The target is the ATP-dependent Clp protease adapter protein ClpS from a Spirochaetaceae bacterium.

Target sequence: MDNQFSTNSDVIFETNIQEPKKYQVVLLNDDYTTKEFVVEILTNIFYIDISEAVILMEKVHSKGQAVVGVYPYDIANTKATLAIQLARKNGFPLQCQLQEE

Starting minibinder sequence: SDPALDNVSPEEIEILAKRLMHIIKLVMKKVDDPNLAKILDFAKNADSYKDLAVYFMIIKKHVQGRLPDDEELKKLIDELEKKFEEIKAEYQ

Structure prediction before any mutation:
Amino acid sequence: MDNQFSTNSDVIFETNIQEPKKYQVVLLNDDYTTKEFVVEILTNIFYIDISEAVILMEKVHSKGQAVVGVYPYDIANTKATLAIQLARKNGFPLQCQLQEE
Amino acid sequence: SDPALDNVSPEEIEILAKRLMHIIKLVMKKVDDPNLAKILDFAKNADSYKDLAVYFMIIKKHVQGRLPDDEELKKLIDELEKKFEEIKAEYQ
Repeated sequence: MDNQFSTNSDVIFETNIQEPKKYQVVLLNDDYTTKEFVVEILTNIFYIDISEAVILMEKVHSKGQAVVGVYPYDIANTKATLAIQLARKNGFPLQCQLQEE
Repeated sequence: SDPALDNVSPEEIEILAKRLMHIIKLVMKKVDDPNLAKILDFAKNADSYKDLAVYFMIIKKHVQGRLPDDEELKKLIDELEKKFEEIKAEYQ
């Protein structure tokens, strides 16, 4: 939808280009979640290409955490929740956090 | 995860790593994906069966997607798969 052309001076935005706030989904390392499962999460929930997913998985392991995606809040929260739910279903304590960009 | 596979010998790990690195280098000649150089480095520095199995799984999927008709790579992948399974059986 284009900028709404104003019919008067009290239209609440002259610039409507401000992007919606984005949230980083941060995946945290732990000693129990397997590398295979992390790659599965990255490819199936975050749609990361397979070769990039393994690099990102190793970053989570070596750096303790990594940003795995950036989305508007509702999408970021849904993906983080799905990742946590799938991890718990498989017996893993994987943690996933949101951080405003 | 199978804890017995944590005991795979360094000699067997080296065999798997070198064969996996050979496959990765061949893929790098045929596919322009800068991530492959990083995966090659992961394979070079790997010290566990389980890590190499992850990297091998990634390379198999990459070849299936990008080079499905490459008979040389298919043969090398099949042979390495048999070696992974042979070693796994020794520890189970």

All structures and binding effects described here are computed predictions, and none is an experimental measurement.

## Design 1

Where K is changed to E at position 38, the binder's predicted affinity climbs. Both side chains rest against target I55 from helix 3. Elsewhere, binder V54, M57 and I58 gain contacts with target K35, E36 and V39, respectively, while binder D51 loses its packing against target K35. The charge reversal may act indirectly, by shifting how helix 4 sits. This design becomes the parent.

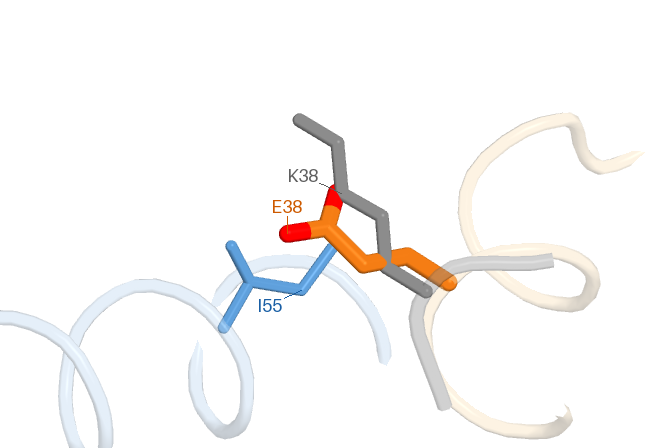
K (gray) to E (orange) at binder position 38, with target I55 in blue. Here and below, any dashes link polar atoms that lie close in one sampled model; only those that persist from model to model count as bonds in the text.

## Design 2

In the mutant with K to R at position 61, predicted target binding is enhanced. Either residue, on helix 4, forms a salt bridge with target E40 and touches target I50. The contacts do not explain the gain, although the broader guanidinium group may meet the carboxylate more favorably. R61 joins E38 in the parent.

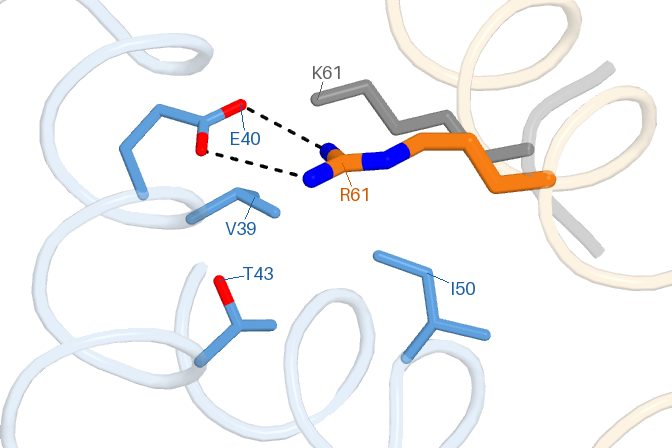
K to R at binder position 61, with target V39, E40, T43 and I50.

## Design 3

E to D at position 38 gives a binder predicted to be worse. Aspartate keeps the negative charge and the contact with target I55, but it is one methylene shorter and may cover that nonpolar side chain less well. The parent keeps E38.

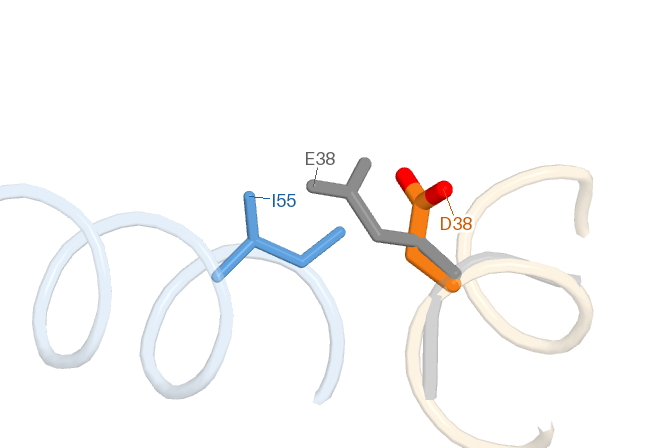
E to D at binder position 38, beside target I55.

## Design 4

If D is changed to Y at position 51, the binder is expected to bind far worse. In the parent, this helix 4 aspartate lies against target K35 and forms a salt bridge with it. The variant cannot be placed reliably on the target, plausibly because a bulky, neutral ring cannot supply that charge pair.

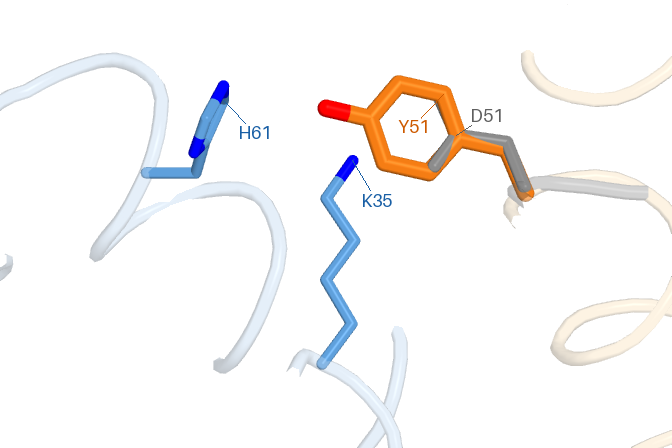
D to Y at binder position 51, overlaid on the parent's pose, with target K35 and H61.

## Design 5

Where D is changed to E at position 51, modelled affinity falls sharply. Glutamate retains the charge that pairs with target K35, yet no dependable binding mode emerges. Charge alone appears insufficient: the longer side chain may misplace the carboxylate or bring it closer to the like charge of nearby target E58.

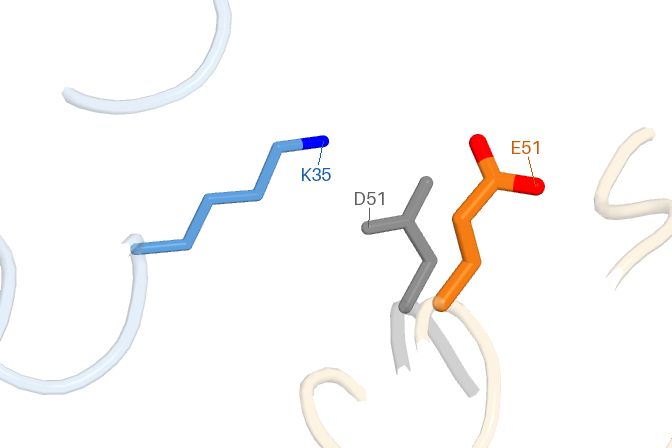
D to E at binder position 51, with target K35.

## Design 6

In the mutant with F to V at position 42, predicted binding is greatly diminished. The parent's phenylalanine extends from helix 3 to target I55 and E58. The variant's placement is uncertain, but a small, branched valine probably cannot span the surface that the ring covers.

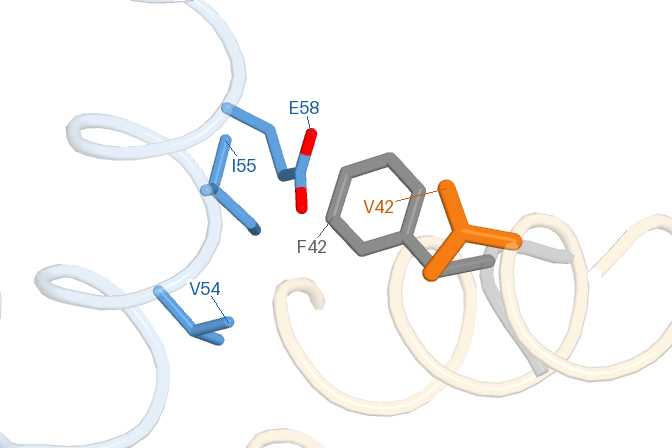
F to V at binder position 42, overlaid on the parent's pose, with target V54, I55 and E58.

## Design 7

D to S at position 33 yields a much worse binder in the model. Binder D33 sits in a loop and forms a hydrogen bond with target S51. With serine, the complex is poorly defined. A hydroxyl can also form hydrogen bonds, but it may lack the reach or charge that suits this one.

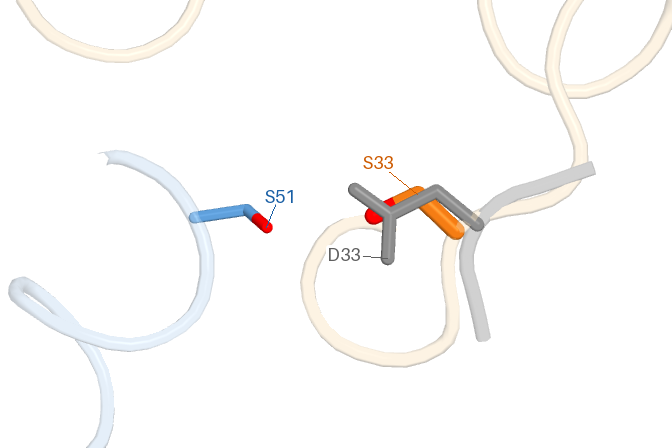
D to S at binder position 33, overlaid on the parent's pose, with target S51.

## Design 8

If V is changed to N at position 54, the binder is predicted to bind far worse. The parent's valine, on helix 4, rests against target E36, whereas the variant has no well-supported position on the target. A polar amide may be costly to shield from water in a space that suits methyl groups.

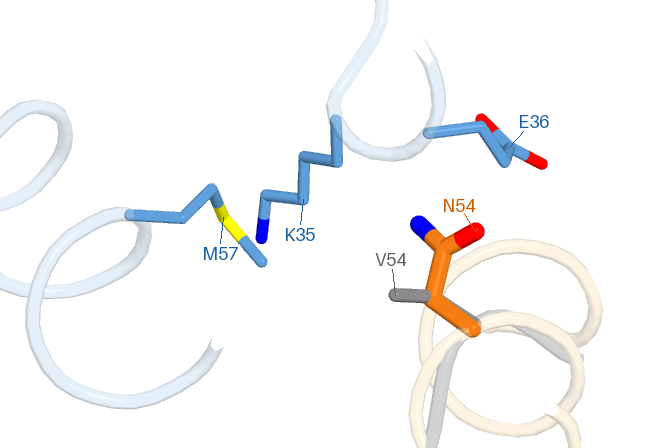
V to N at binder position 54, overlaid on the parent's pose, with target K35, E36 and M57.

## Design 9

Where D is changed to E at position 33, computed affinity drops steeply. The modelled complex is too uncertain to show whether the hydrogen bond to target S51 survives. With both serine and glutamate disfavored, the loop seems to need a carboxylate at the particular reach of aspartate.

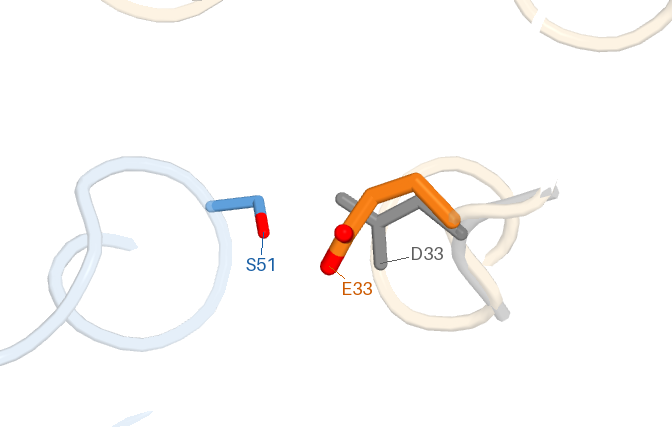
D to E at binder position 33, overlaid on the parent's pose, with target S51.

## Design 10

In the mutant with E to W at position 38, modelled binding is severely diminished. The parent's glutamate touches target I55, but the tryptophan variant finds no convincing fit. Despite that nonpolar neighbor, the indole may be too large for the site, or the lost charge may matter.

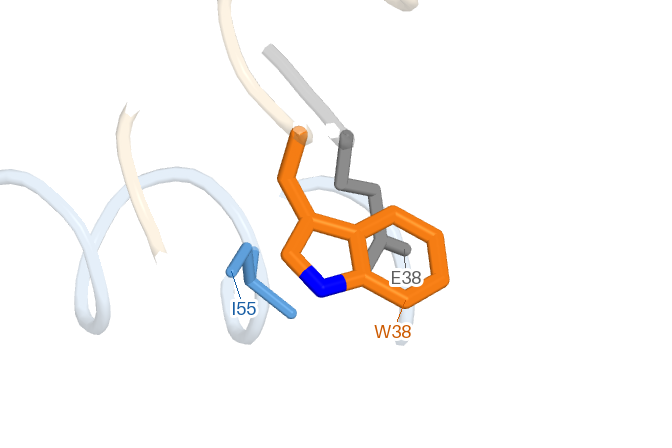
E to W at binder position 38, beside target I55.

## Design 11

R to H at position 61 produces a binder predicted to be far worse. Histidine still touches target I50 but loses the salt bridge to target E40, probably because it is shorter and mostly neutral. Binder F42 gains a contact with target V54, while binder D33 comes close to the like charge of target D49. The missing salt bridge is the simplest explanation.

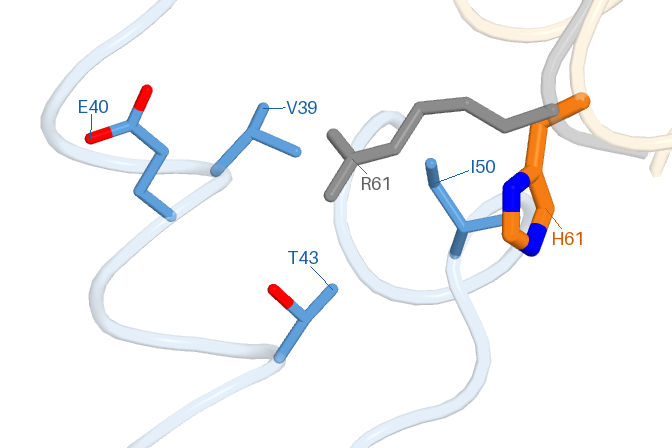
R to H at binder position 61, with target V39, E40, T43 and I50.

## Design 12

If E is changed to F at position 38, the binder is expected to bind much more weakly. The parent's contact with target I55 gives way to an unresolved binding mode. Together with the tryptophan result, this suggests that aromatic bulk is a poor replacement for a flexible, acidic side chain here.

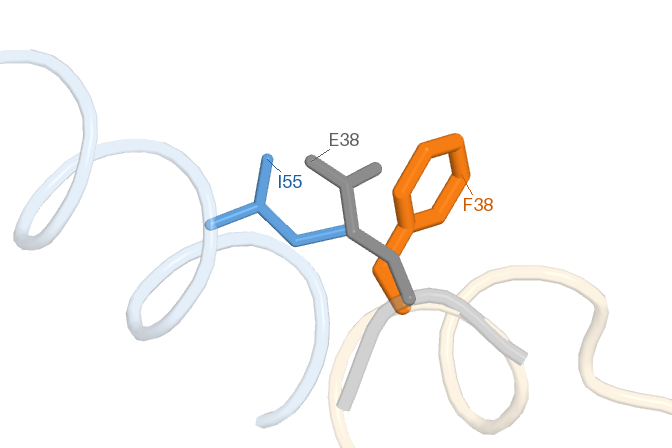
E to F at binder position 38, beside target I55.

## Design 13

Where F is changed to Y at position 42, predicted affinity falls markedly. Tyrosine meets target I55 and E58 just as phenylalanine does, so the contacts do not account for the loss. The added hydroxyl may crowd the interface or be buried without a good partner.

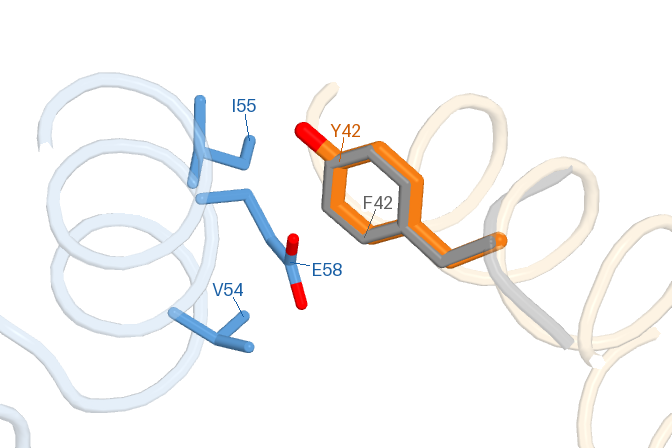
F to Y at binder position 42, with target V54, I55 and E58.

## Design 14

In the mutant with M to R at position 57, computed binding is strongly diminished. Arginine keeps this helix 4 position in contact with target E36 and adds salt bridges to target E36 and E40. Binder F42 also gains target V54. However, binder I39, Y55 and I58 lose their packing against target V54, E58 and V39, respectively. The new charge pairs appear not to repay the disturbed fit.

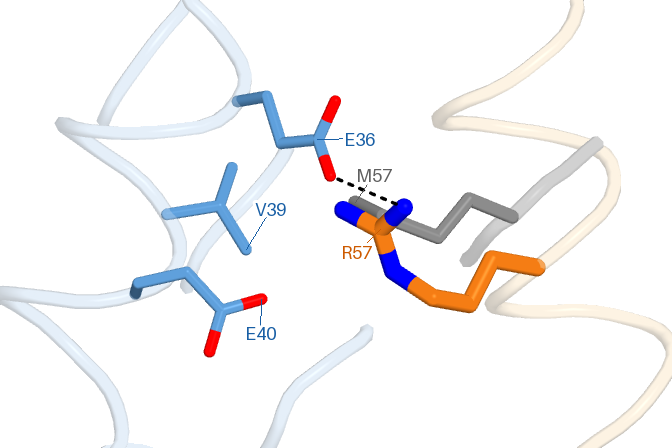
M to R at binder position 57, with target E36, V39 and E40.

## Design 15

V to E at position 54 makes a far worse binder in the prediction. In place of valine's packing against target E36, glutamate touches target K35 and forms hydrogen bonds to the backbone of both residues. Target V54 gains contact with binder F42 and loses it with binder Y55. Removing water from a carboxylate may cost more than the new bonds return.

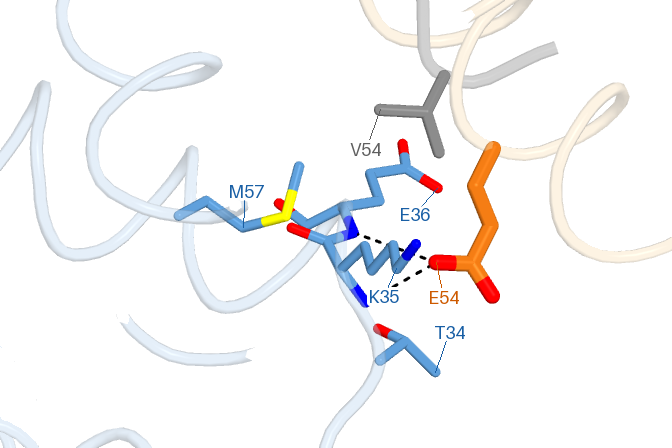
V to E at binder position 54, with target T34, K35, E36 and M57.

## Design 16

If V is changed to T at position 54, the binder is predicted to bind much worse. Threonine is close to valine in shape, yet it only grazes target K35, E36 and M57, where valine sits against target E36. All the replacements tried here add polarity, which suggests that the site needs a nonpolar surface.

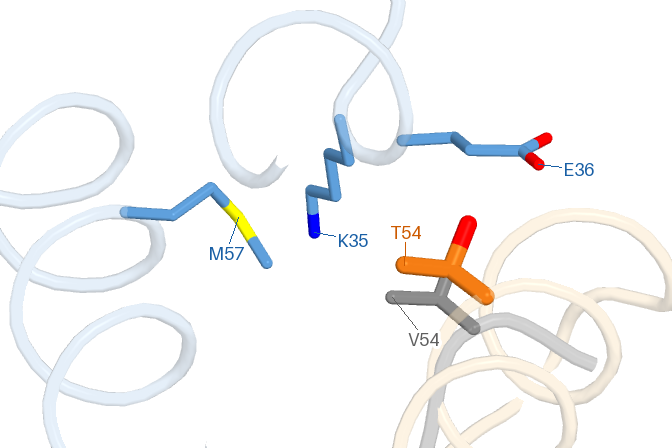
V to T at binder position 54, with target K35, E36 and M57.

## Design 17

Where D is changed to Q at position 51, expected affinity drops sharply. Neutral glutamine cannot reproduce the salt bridge to target K35, and the variant's orientation on the target is in doubt. Taken with tyrosine and glutamate, it points to a need for both short length and negative charge. The parent still carries only the E38 and R61 substitutions.

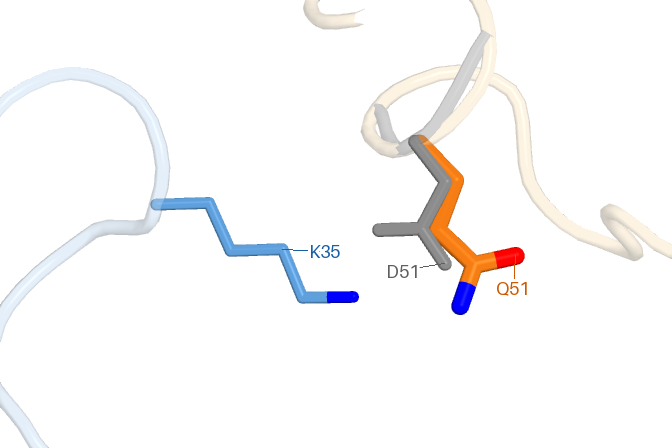
D to Q at binder position 51, overlaid on the parent's pose, with target K35.

## Design 18

In the mutant with I to A at position 58, predicted binding is enhanced. Isoleucine on helix 4 contacts target V39, I50 and V54, whereas alanine retains only I50. Binder F42 gains target V54, but that contact also appears in much worse designs and is unlikely to explain the gain alone. The smaller side chain may relieve crowding between the helices. The substitution is kept.

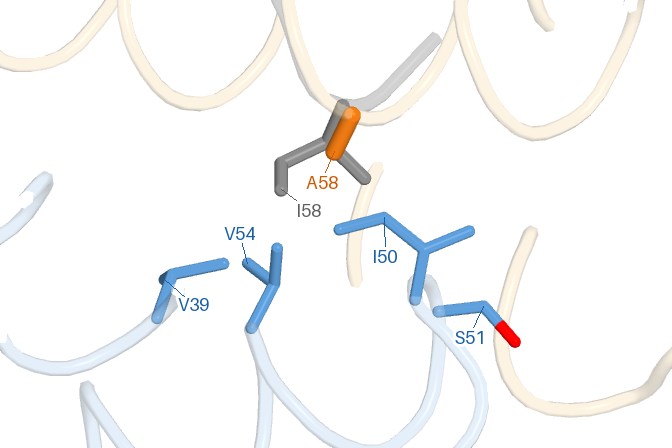
I to A at binder position 58, with target V39, I50, S51 and V54.

## Final design and target preferences

Design 18 is the best overall and is predicted to bind far better than the starting minibinder. It combines K to E at position 38, K to R at position 61 and I to A at position 58.

Final sequence: SDPALDNVSPEEIEILAKRLMHIIKLVMKKVDDPNLAEILDFAKNADSYKDLAVYFMAIKRHVQGRLPDDEELKKLIDELEKKFEEIKAEYQ

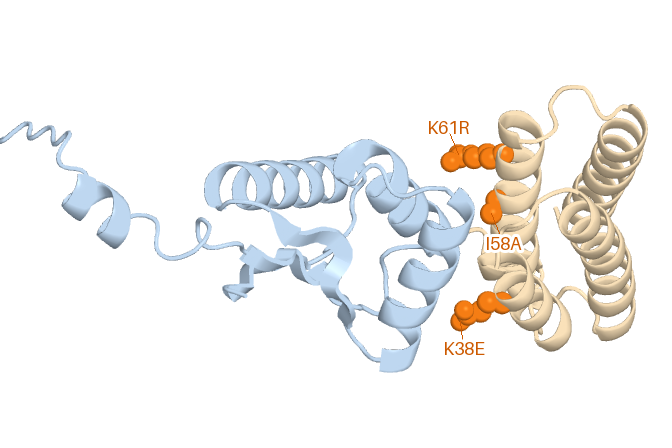
The final complex, with the target in pale blue, the binder in pale orange and side chains that differ from the start as orange spheres.

The final interface is modelled with confidence and centers on the nonpolar target residues I50, V54 and I55. Binder I39, F42 and Y55 cover target V54; binder N35, E38 and F42 meet target I55; and binder A58, R61 and H62 touch target I50. Binder M57 now lies against target V39. Hydrogen bonds link binder D33 and N35 to target S51, and binder Y55 to target E58. Binder N35, I39, Y55 and H62 are never varied, so their preferences remain untested.

The predictions favor polar partners of the right length: aspartate at binder position 33 for target S51, aspartate at 51 for target K35, arginine at 61 for target E40, and glutamate at 38 alongside target I55. For packing, they favor phenylalanine at binder position 42, valine at 54, methionine over arginine at 57, and a small alanine at 58.

They disfavor aromatic residues at binder position 38, valine or tyrosine at 42, polar residues at 54, histidine at 61, and even exchanges between aspartate and glutamate at 33, 38 and 51. Fit appears to matter more than added contacts, since designs with new salt bridges or hydrogen bonds can lose predicted affinity, while trimming a side chain can raise it.